Scientist: How does a binder cover exposed hydrophobic side chains while satisfying the charged and polar groups among them? That is the problem at this helix-and-strand site on a RelE/StbE family mRNA interferase toxin from candidate-phyla bacteria. The binder is a nanobody, numbered sequentially rather than by an antibody scheme.

Target: MMNIRFHKNFEKQYKKLKKREQKKVQERLELFLKNPFNSQLNNHSLKGRYTDYRSINITGDLRAIYKFISEEECIFVVVDSHSNLYS

Starting nanobody: AVQLQASGGGFVQPGGSLRLSCAASGFTVSSYSMGWFRQAPGKEREFVSAIERSGGTTYYADSVKGRFTISRDNSKNTVYLQMNSLRAEDTATYYCAAGLGIFSPSNPLVFYWGQGTQVTVSS

A model of the two together, with the target as the first chain:
Amino acid sequence: MMNIRFHKNFEKQYKKLKKREQKKVQERLELFLKNPFNSQLNNHSLKGRYTDYRSINITGDLRAIYKFISEEECIFVVVDSHSNLYS
Amino acid sequence: AVQLQASGGGFVQPGGSLRLSCAASGFTVSSYSMGWFRQAPGKEREFVSAIERSGGTTYYADSVKGRFTISRDNSKNTVYLQMNSLRAEDTATYYCAAGLGIFSPSNPLVFYWGQGTQVTVSS
């Protein structure tokens, strides 16, 4: 069973999202807990400043960034637009 | 629509007991971490108790350990908080909460809040 933790930065960014975006985060995290590699999530490794982190898609623009702490535990650290993450 | 409906609050004497209920609709409680928070007038909302989504592991604030018990009935889609040995300092509005990660006493990420239910311990 995968356990999720949320970094304070993720919590802060989530709280600033519009209600529609918050709802989408919830839906995508439900998919993640069922199957982290569901194709809708586009779950993939990151490079550069986010080496050792992974990304999942929330909306067309929003991404959630996370890393594994152990085989059964991960921490989500960022939810932000693709442009802010990679511009 | 997602709703959390908290009930069971009331007036009780010190040393008494109450059981709060939180009925969920629009989602399945077993798929979420469920918890209780409280807020006394003029104070910050504080963590009380949580139950993890899968294994039923429970957590308690130090101030309520040994007195409060969180439980979940998946067949009724409901979470309970049994409050025993109540004290004046337990007086607060109690809120049911749902999230997907492990609730942290210092940094809980709550996706859904219920309406509060008032608990008053007369002293």
């Amino acid at each position: 069973m995968m356990n999720i933790r949320f970094h304070k930065n993720f919590e802060k960014q989530y709280k600033k999202l519009k209600k529609r975006e918050q709802k989408k985060v919830q839906e995508r995290l439900e998919l993640f807990l069922k199957n982290p590699f569901n194709s809708q999530l586009n779950n993939h490794s990151l490079k550069g400043r986010y080496t050792d982190y992974r990304s999942i898609n929330i909306t067309g623009d929003l991404r959630a960034i996370y890393k594994f702490i152990s085989e059964e535990e991960c921490i989500f650290v960022v939810v932000d637009s693709h442009s802010n993450l990679y511009s | 629509a997602v709703q959390l409906q908290a009930s069971g609050g009331g007036f009780v004497q010190p040393g008494g007991s109450l059981r709060l209920s939180c009925a969920a609709s629009g989602f399945t409680v077993s798929s979420y971490s469920m918890g209780w928070f409280r807020q006394a007038p003029g104070k910050e909302r504080e963590f009380v108790s949580a139950i993890e989504r899968s294994g039923g592991t429970t957590y308690y604030a130090d101030s309520v350990k040994g007195r409060f018990t969180i439980s979940r009935d998946n067949s009724k889609n409901t979470v309970y908080l049994q409050m025993n040995s109540l004290r004046a300092e337990d007086t607060a509005t109690y809120y049911c909460a749902a999230g997907l990660g492990i609730f942290s006493p210092s940094n809980p990420l709550v996706f859904y809040w219920g309406q509060g239910t008032q608990v008053t311990v007369s002293s």

Colleague: Every structure and binding effect here is computed, and none is measured. Each mutant is compared with the parent sequence, meaning the best design so far.

Scientist: In the binder's CDR3 loop, F111 rests against the target's Y14, Q26 and L29. What does F111W do?

Colleague: Predicted affinity is essentially unchanged, so phenylalanine stays. Tryptophan keeps those partners and also reaches target F6, which suggests room for a larger ring but little reward for it.

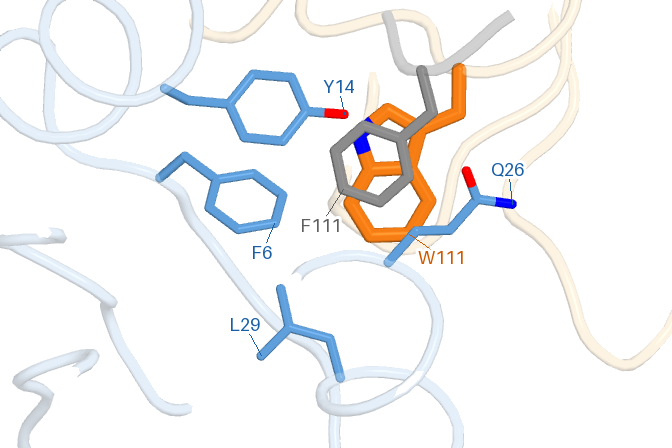
F111W is shown with target F6, Y14, Q26 and L29, with the old side chain gray, the new one orange and target residues blue. In every panel, a dashed line is a polar contact in that particular model; a bond that most other predictions lack is treated as absent in the text.

Scientist: Binder L109 touches target F6, F10, E11 and Y14, while binder Y112 lies against target Q26 and hydrogen-bonds to it. What about L109Y with Y112D?

Colleague: Computed binding goes down, and no reliable pose emerges. Tyrosine may crowd the leucine's aromatic neighbours, or aspartate may serve Q26 poorly, but the two effects cannot be separated.

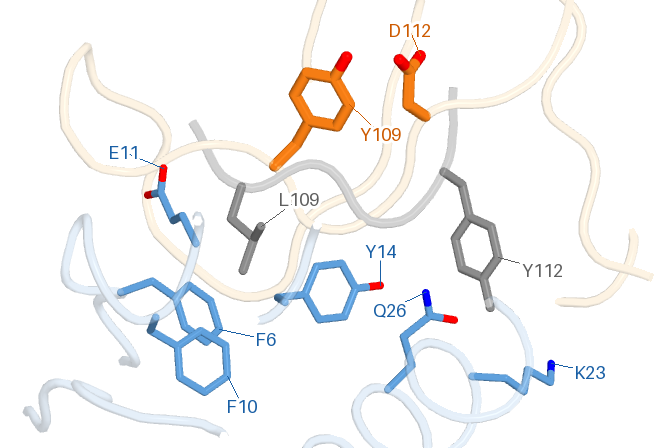
L109Y and Y112D are overlaid on the parent pose near target F6, F10, Y14 and Q26.

Scientist: L100, also in CDR3, meets the target helix at L29, E30 and L33. How does L100Y fare?

Colleague: The modelled interface deteriorates, leaving the binder's placement uncertain. A long, rigid ring probably fits this helical surface less well than leucine does.

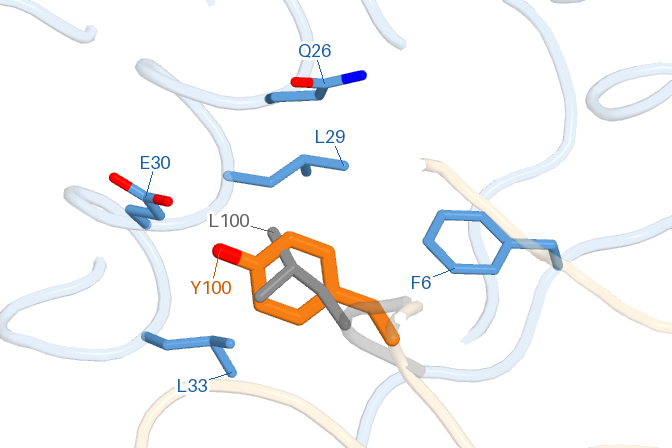
L100Y is laid onto the parent pose beside target L29, E30 and L33.

Scientist: And F111G, at the binder ring that contacts target Y14, Q26 and L29?

Colleague: Predicted affinity is lower, with no dependable contacts to describe. Since tryptophan is tolerated, the likely cost is lost hydrophobic bulk, though glycine may also loosen the loop.

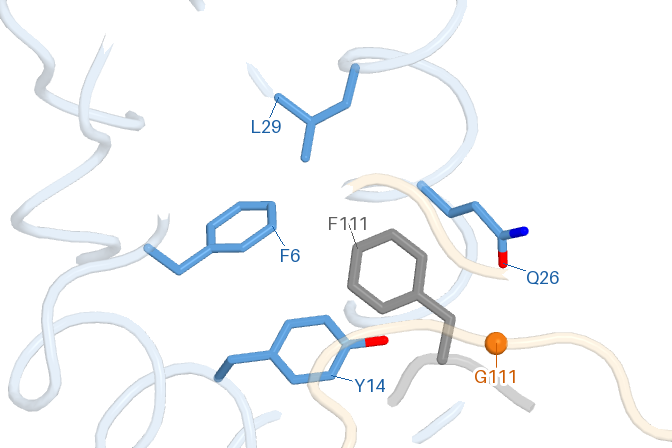
F111G appears with target F6, Y14, Q26 and L29.

Scientist: Suppose L100Y, facing target L29, E30 and L33, comes with Y112W, at the hydrogen bond to target Q26?

Colleague: Computed binding drops, and the pose is unresolved. L100Y is unfavorable by itself, so this says little about the tryptophan.

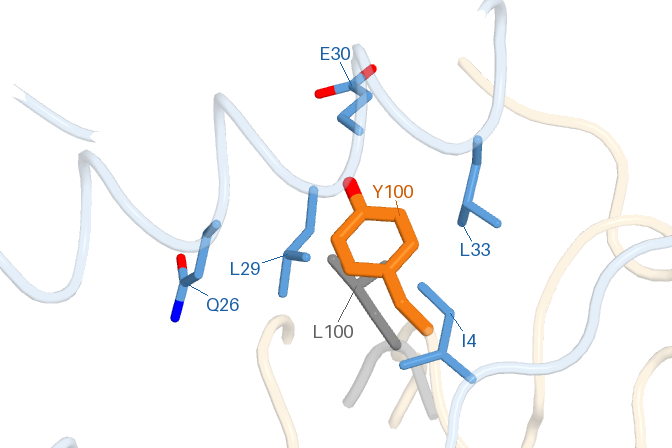
L100Y from this pair is drawn near target Q26, L29, E30 and L33.

Scientist: What if the binder's Y112, that partner of target Q26, changes alone, as Y112N?

Colleague: This mutant has lower predicted affinity and no trustworthy pose. Asparagine can form hydrogen bonds, but it may be too short to make this one.

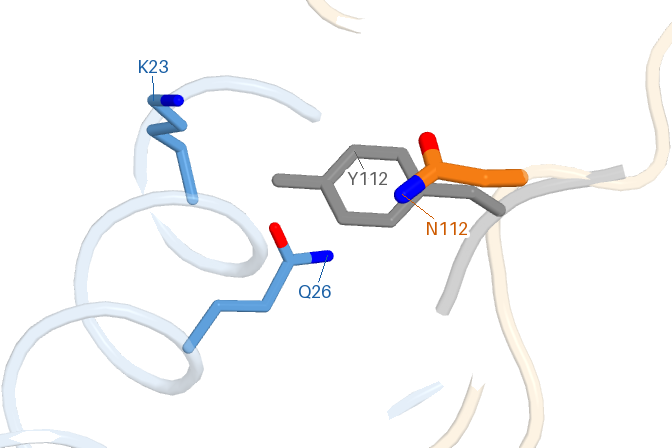
Y112N is superimposed on the parent pose by target K23 and Q26.

Scientist: Binder G99 has no steady target contact, whereas F111 has target Y14, Q26 and L29. What comes of G99F with F111G?

Colleague: The modelled interface deteriorates, and the binder cannot be placed with confidence. A ring at position 99 apparently does not replace the one removed at 111.

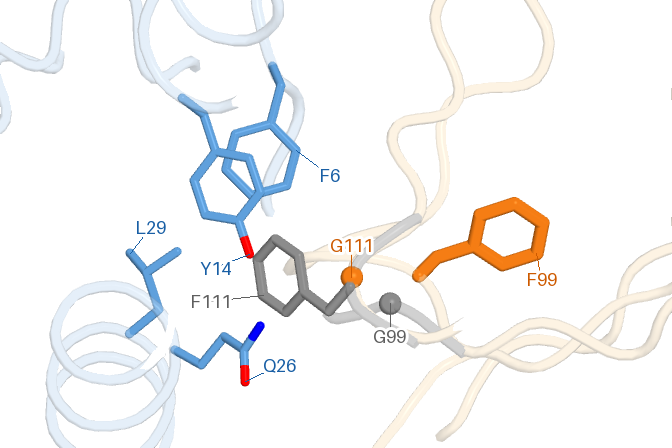
G99F and F111G are overlaid on the parent pose with target F6, Y14, Q26 and L29.

Scientist: In CDR2, R53 touches target M1 and L33 and hydrogen-bonds to the backbone of M2. How about R53Y plus L100Q, at the leucine against target L29, E30 and L33?

Colleague: Computed binding goes down, with the geometry left uncertain. Tyrosine may miss the backbone bond, and glutamine puts a polar amide near two target leucines. Either could be responsible.

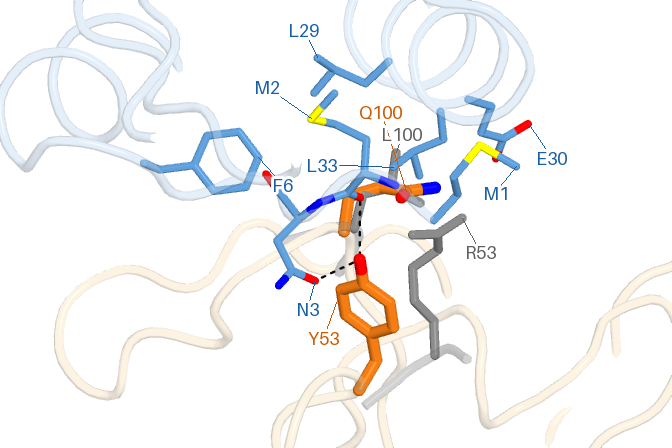
R53Y and L100Q are shown with target M1, M2, L29, E30 and L33.

Scientist: And R53E alone, at that same contact with target M1, M2 and L33?

Colleague: Predicted affinity is lower, and no clear pose results. Arginine can donate a hydrogen bond to a backbone carbonyl and glutamate's side chain cannot, which may explain the loss.

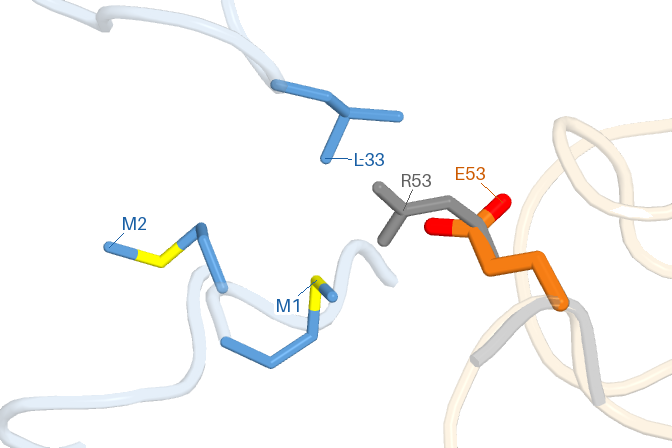
R53E is laid onto the parent pose beside target M1, M2 and L33.

Scientist: What does Y112H do, where the binder's tyrosine both leans on and bonds to target Q26?

Colleague: The modelled interface improves, and Y112H enters the parent sequence. Histidine keeps the hydrogen bond without the packing. A compact ring might position its polar group better than asparagine does, but the contacts don't explain its advantage over tyrosine.

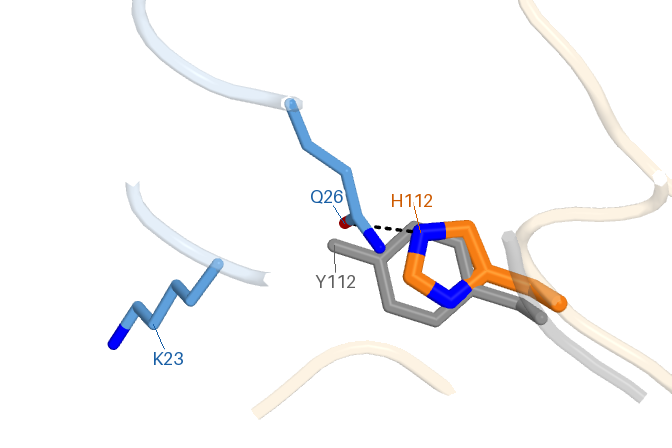
Y112H appears next to target K23 and Q26.

Scientist: Binder S54 now touches target M1 and hydrogen-bonds to N3. Binder I102 also touches N3 and pairs its backbone with that of target I4. What happens with S54Y and I102W?

Colleague: Computed binding goes down sharply, without a credible pose. Two bulky rings may obstruct the approach to the target strand, though neither is tested alone.

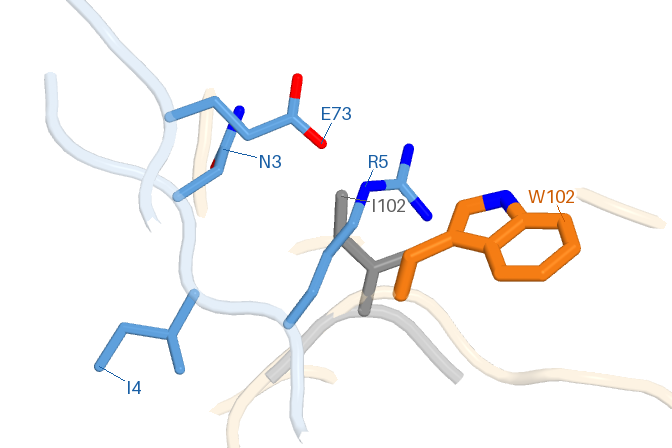
I102W is overlaid on the parent pose near target N3, I4 and R5.

Scientist: S31 in CDR1 makes no lasting contact with the target. What about S31L?

Colleague: Predicted affinity is much higher, and the change is carried forward. Leucine reaches target E30, L33 and K34. It probably covers both L33 and the hydrocarbon stretches of the charged side chains, which serine is too small to do.

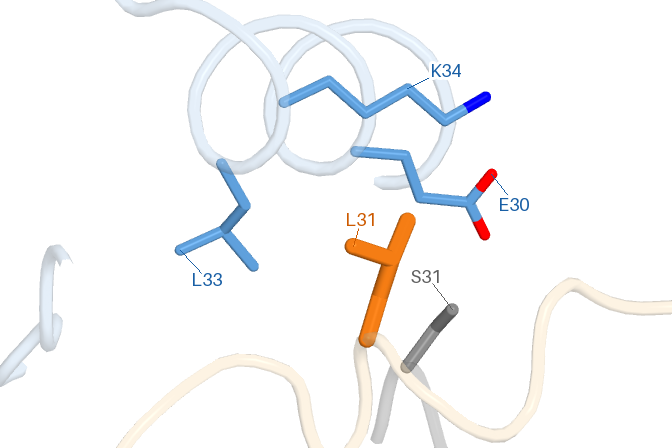
S31L is drawn with target E30, L33 and K34.

Scientist: Binder R53 still contacts target M1, L33 and the M2 backbone. How does R53I fare?

Colleague: The modelled interface deteriorates badly, and the pose is in doubt. As with glutamate, the likely problem is losing arginine's reach and hydrogen-bond donors.

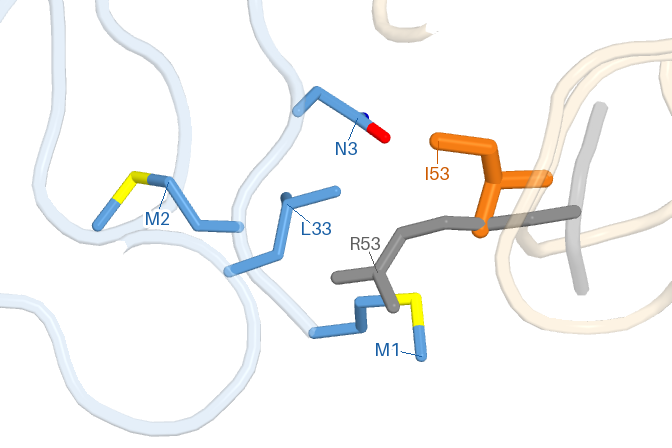
R53I is shown beside target M1, M2, N3 and L33.

Scientist: Binder G101 only grazes target I4 and F6, while F111 sits against target F6, Y14, Q26 and L29. What of G101F with F111H?

Colleague: Computed binding falls steeply, and no placement is convincing. Phenylalanine may lack room at 101, while histidine may be too polar for the patch around 111.

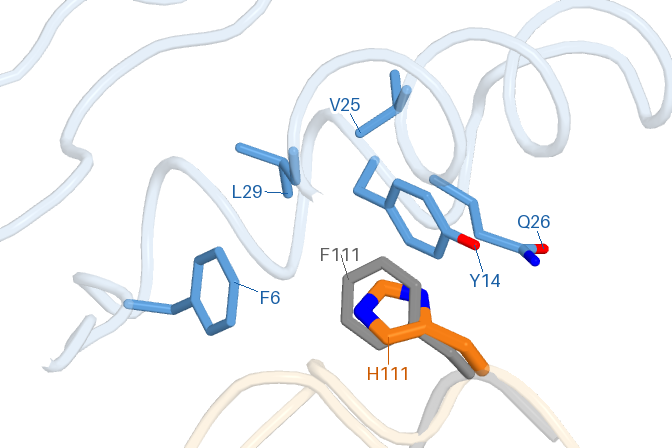
F111H is superimposed on the parent pose among target F6, Y14, Q26 and L29.

Scientist: In CDR1, Y32 touches target E30 and hydrogen-bonds to it. What if Y32F accompanies G101R, at the glycine skimming target I4 and F6?

Colleague: Predicted affinity is far lower, with no reliable structure. Phenylalanine lacks the bonding hydroxyl and arginine could crowd the strand, but their shares of the loss are unknown.

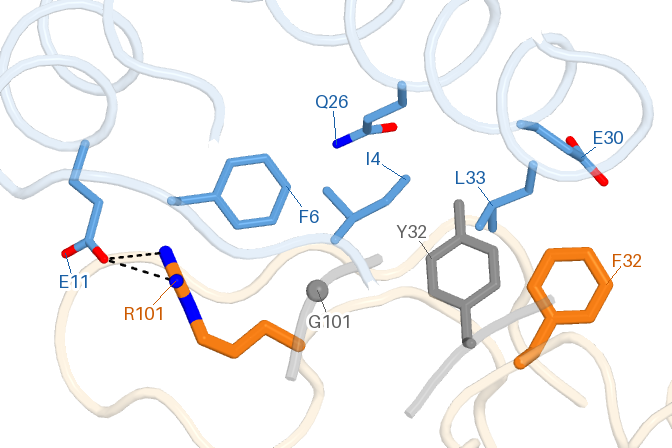
Y32F and G101R appear with target I4, F6 and E30.

Scientist: Binder R53 meets target M1, M2 and L33, and binder I102 meets target N3, R5 and the I4 backbone. What do R53N and I102R do together?

Colleague: Computed binding goes down. N53 only brushes M1, and R102 keeps the backbone bond but loses the packing. Binder L31 gains target M1, while binder L100 loses target Q26. The backbone bond seems insufficient without the side-chain contacts around it.

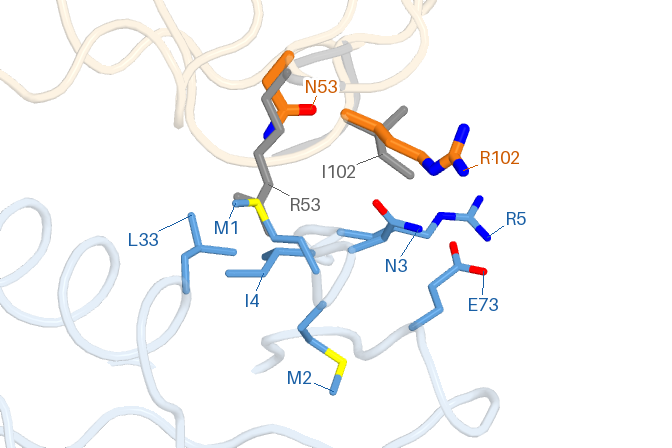
R53N and I102R are drawn with target M1, M2, N3, I4 and R5.

Scientist: Binder L31 covers target E30, L33 and K34, and binder L100 covers target Q26, L29, E30 and L33. How about L31S with L100V?

Colleague: The modelled interface deteriorates greatly, and the binder shifts. S31 hardly reaches L33, and V100 touches target F6 and L33. Binder E52 gains a hydrogen bond to target N3, but I102 loses N3, and binder L109 loses target F10 and E11. Undoing S31L probably accounts for part of this, leaving valine's role unclear.

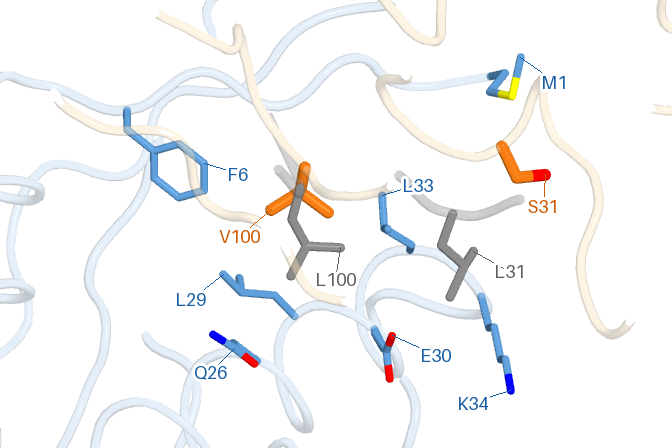
L31S and L100V are shown near target F6, L29, E30, L33 and K34.

Scientist: In the parent sequence, E52 has no steady partner and N107 lightly touches target F6 and E11. What follows from E52S and N107Y?

Colleague: Computed binding goes up, and both changes join the parent sequence. Y107 lies against target R5 and F6, while S52 makes no steady contact. Binder L100 gains F6 but gives up target Q26, E30 and L33. Tyrosine plausibly suits arginine and aromatic neighbours, although removing the glutamate could matter too.

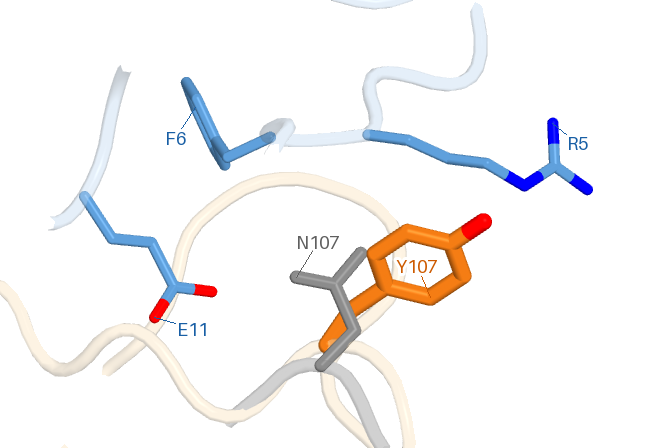
N107Y appears beside target R5, F6 and E11.

Scientist: Binder G101 now just brushes target I4. What does G101V do?

Colleague: Predicted affinity is much lower, so glycine stays. Valine contacts target F6, but the binder moves: its I102 loses target N3 and the backbone bond to I4, and its L31 loses target E30. Glycine's small size or flexibility probably permits the backbone pairing, consistent with the losses in the mutants carrying G101F and G101R.

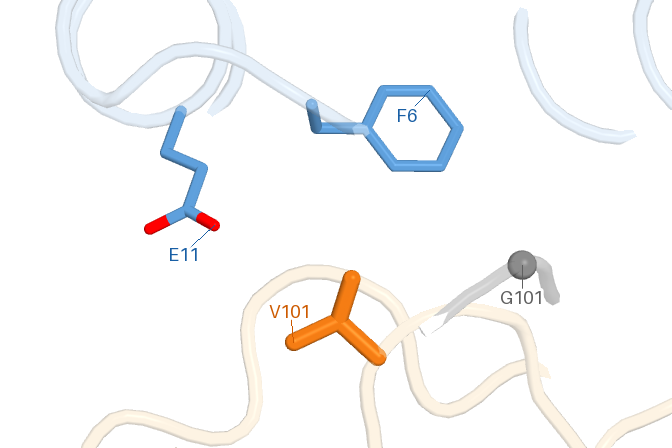
G101V is shown by target F6 and E11, with the parent binder laid onto the new pose.

Scientist: Which design ranks best overall?

Colleague: The one carrying S31L, E52S, N107Y and Y112H. Its predicted affinity is far higher than that of the starting nanobody, and its interface is modelled with confidence.

Final nanobody: AVQLQASGGGFVQPGGSLRLSCAASGFTVSLYSMGWFRQAPGKEREFVSAISRSGGTTYYADSVKGRFTISRDNSKNTVYLQMNSLRAEDTATYYCAAGLGIFSPSYPLVFHWGQGTQVTVSS

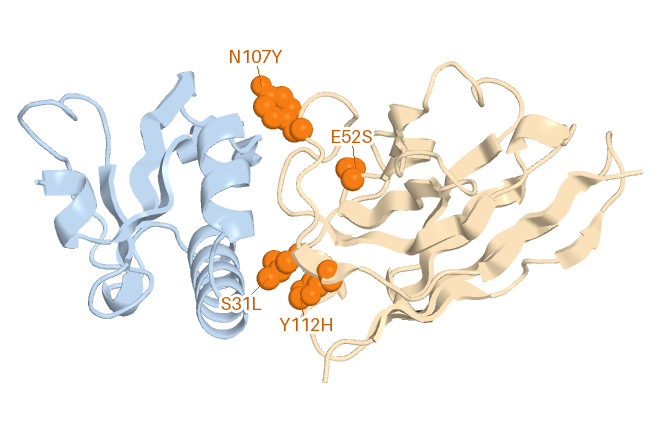
The final complex has the target in pale blue, the binder in pale orange and side chains that differ from the start as orange spheres.

Scientist: So what does this target want from a binder?

Colleague: The predictions favor a hydrophobic CDR3 gathered around target F6. Binder L109 extends to target F10, E11 and Y14, binder L100 to target L29, and a large aromatic at 111 to target Y14, Q26 and L29. Along the strand, they favor glycine at binder position 101 beside I102, whose backbone pairs with target I4. Tyrosine at 107 covers target R5, though it is assessed only together with serine at 52.

Around that centre, they favor leucine at binder position 31 against target E30 and K34, tyrosine at 32 bonding to E30, and arginine at 53 beside target M1. Histidine is preferred at 112, although it has no steady contact in the final model.

The single changes to avoid on these predictions are valine at 101, tyrosine at 100, glycine at 111, asparagine at 112, and glutamate or isoleucine at 53. Added bulk appears most useful where it reaches uncovered surface and leaves the backbone pairing intact.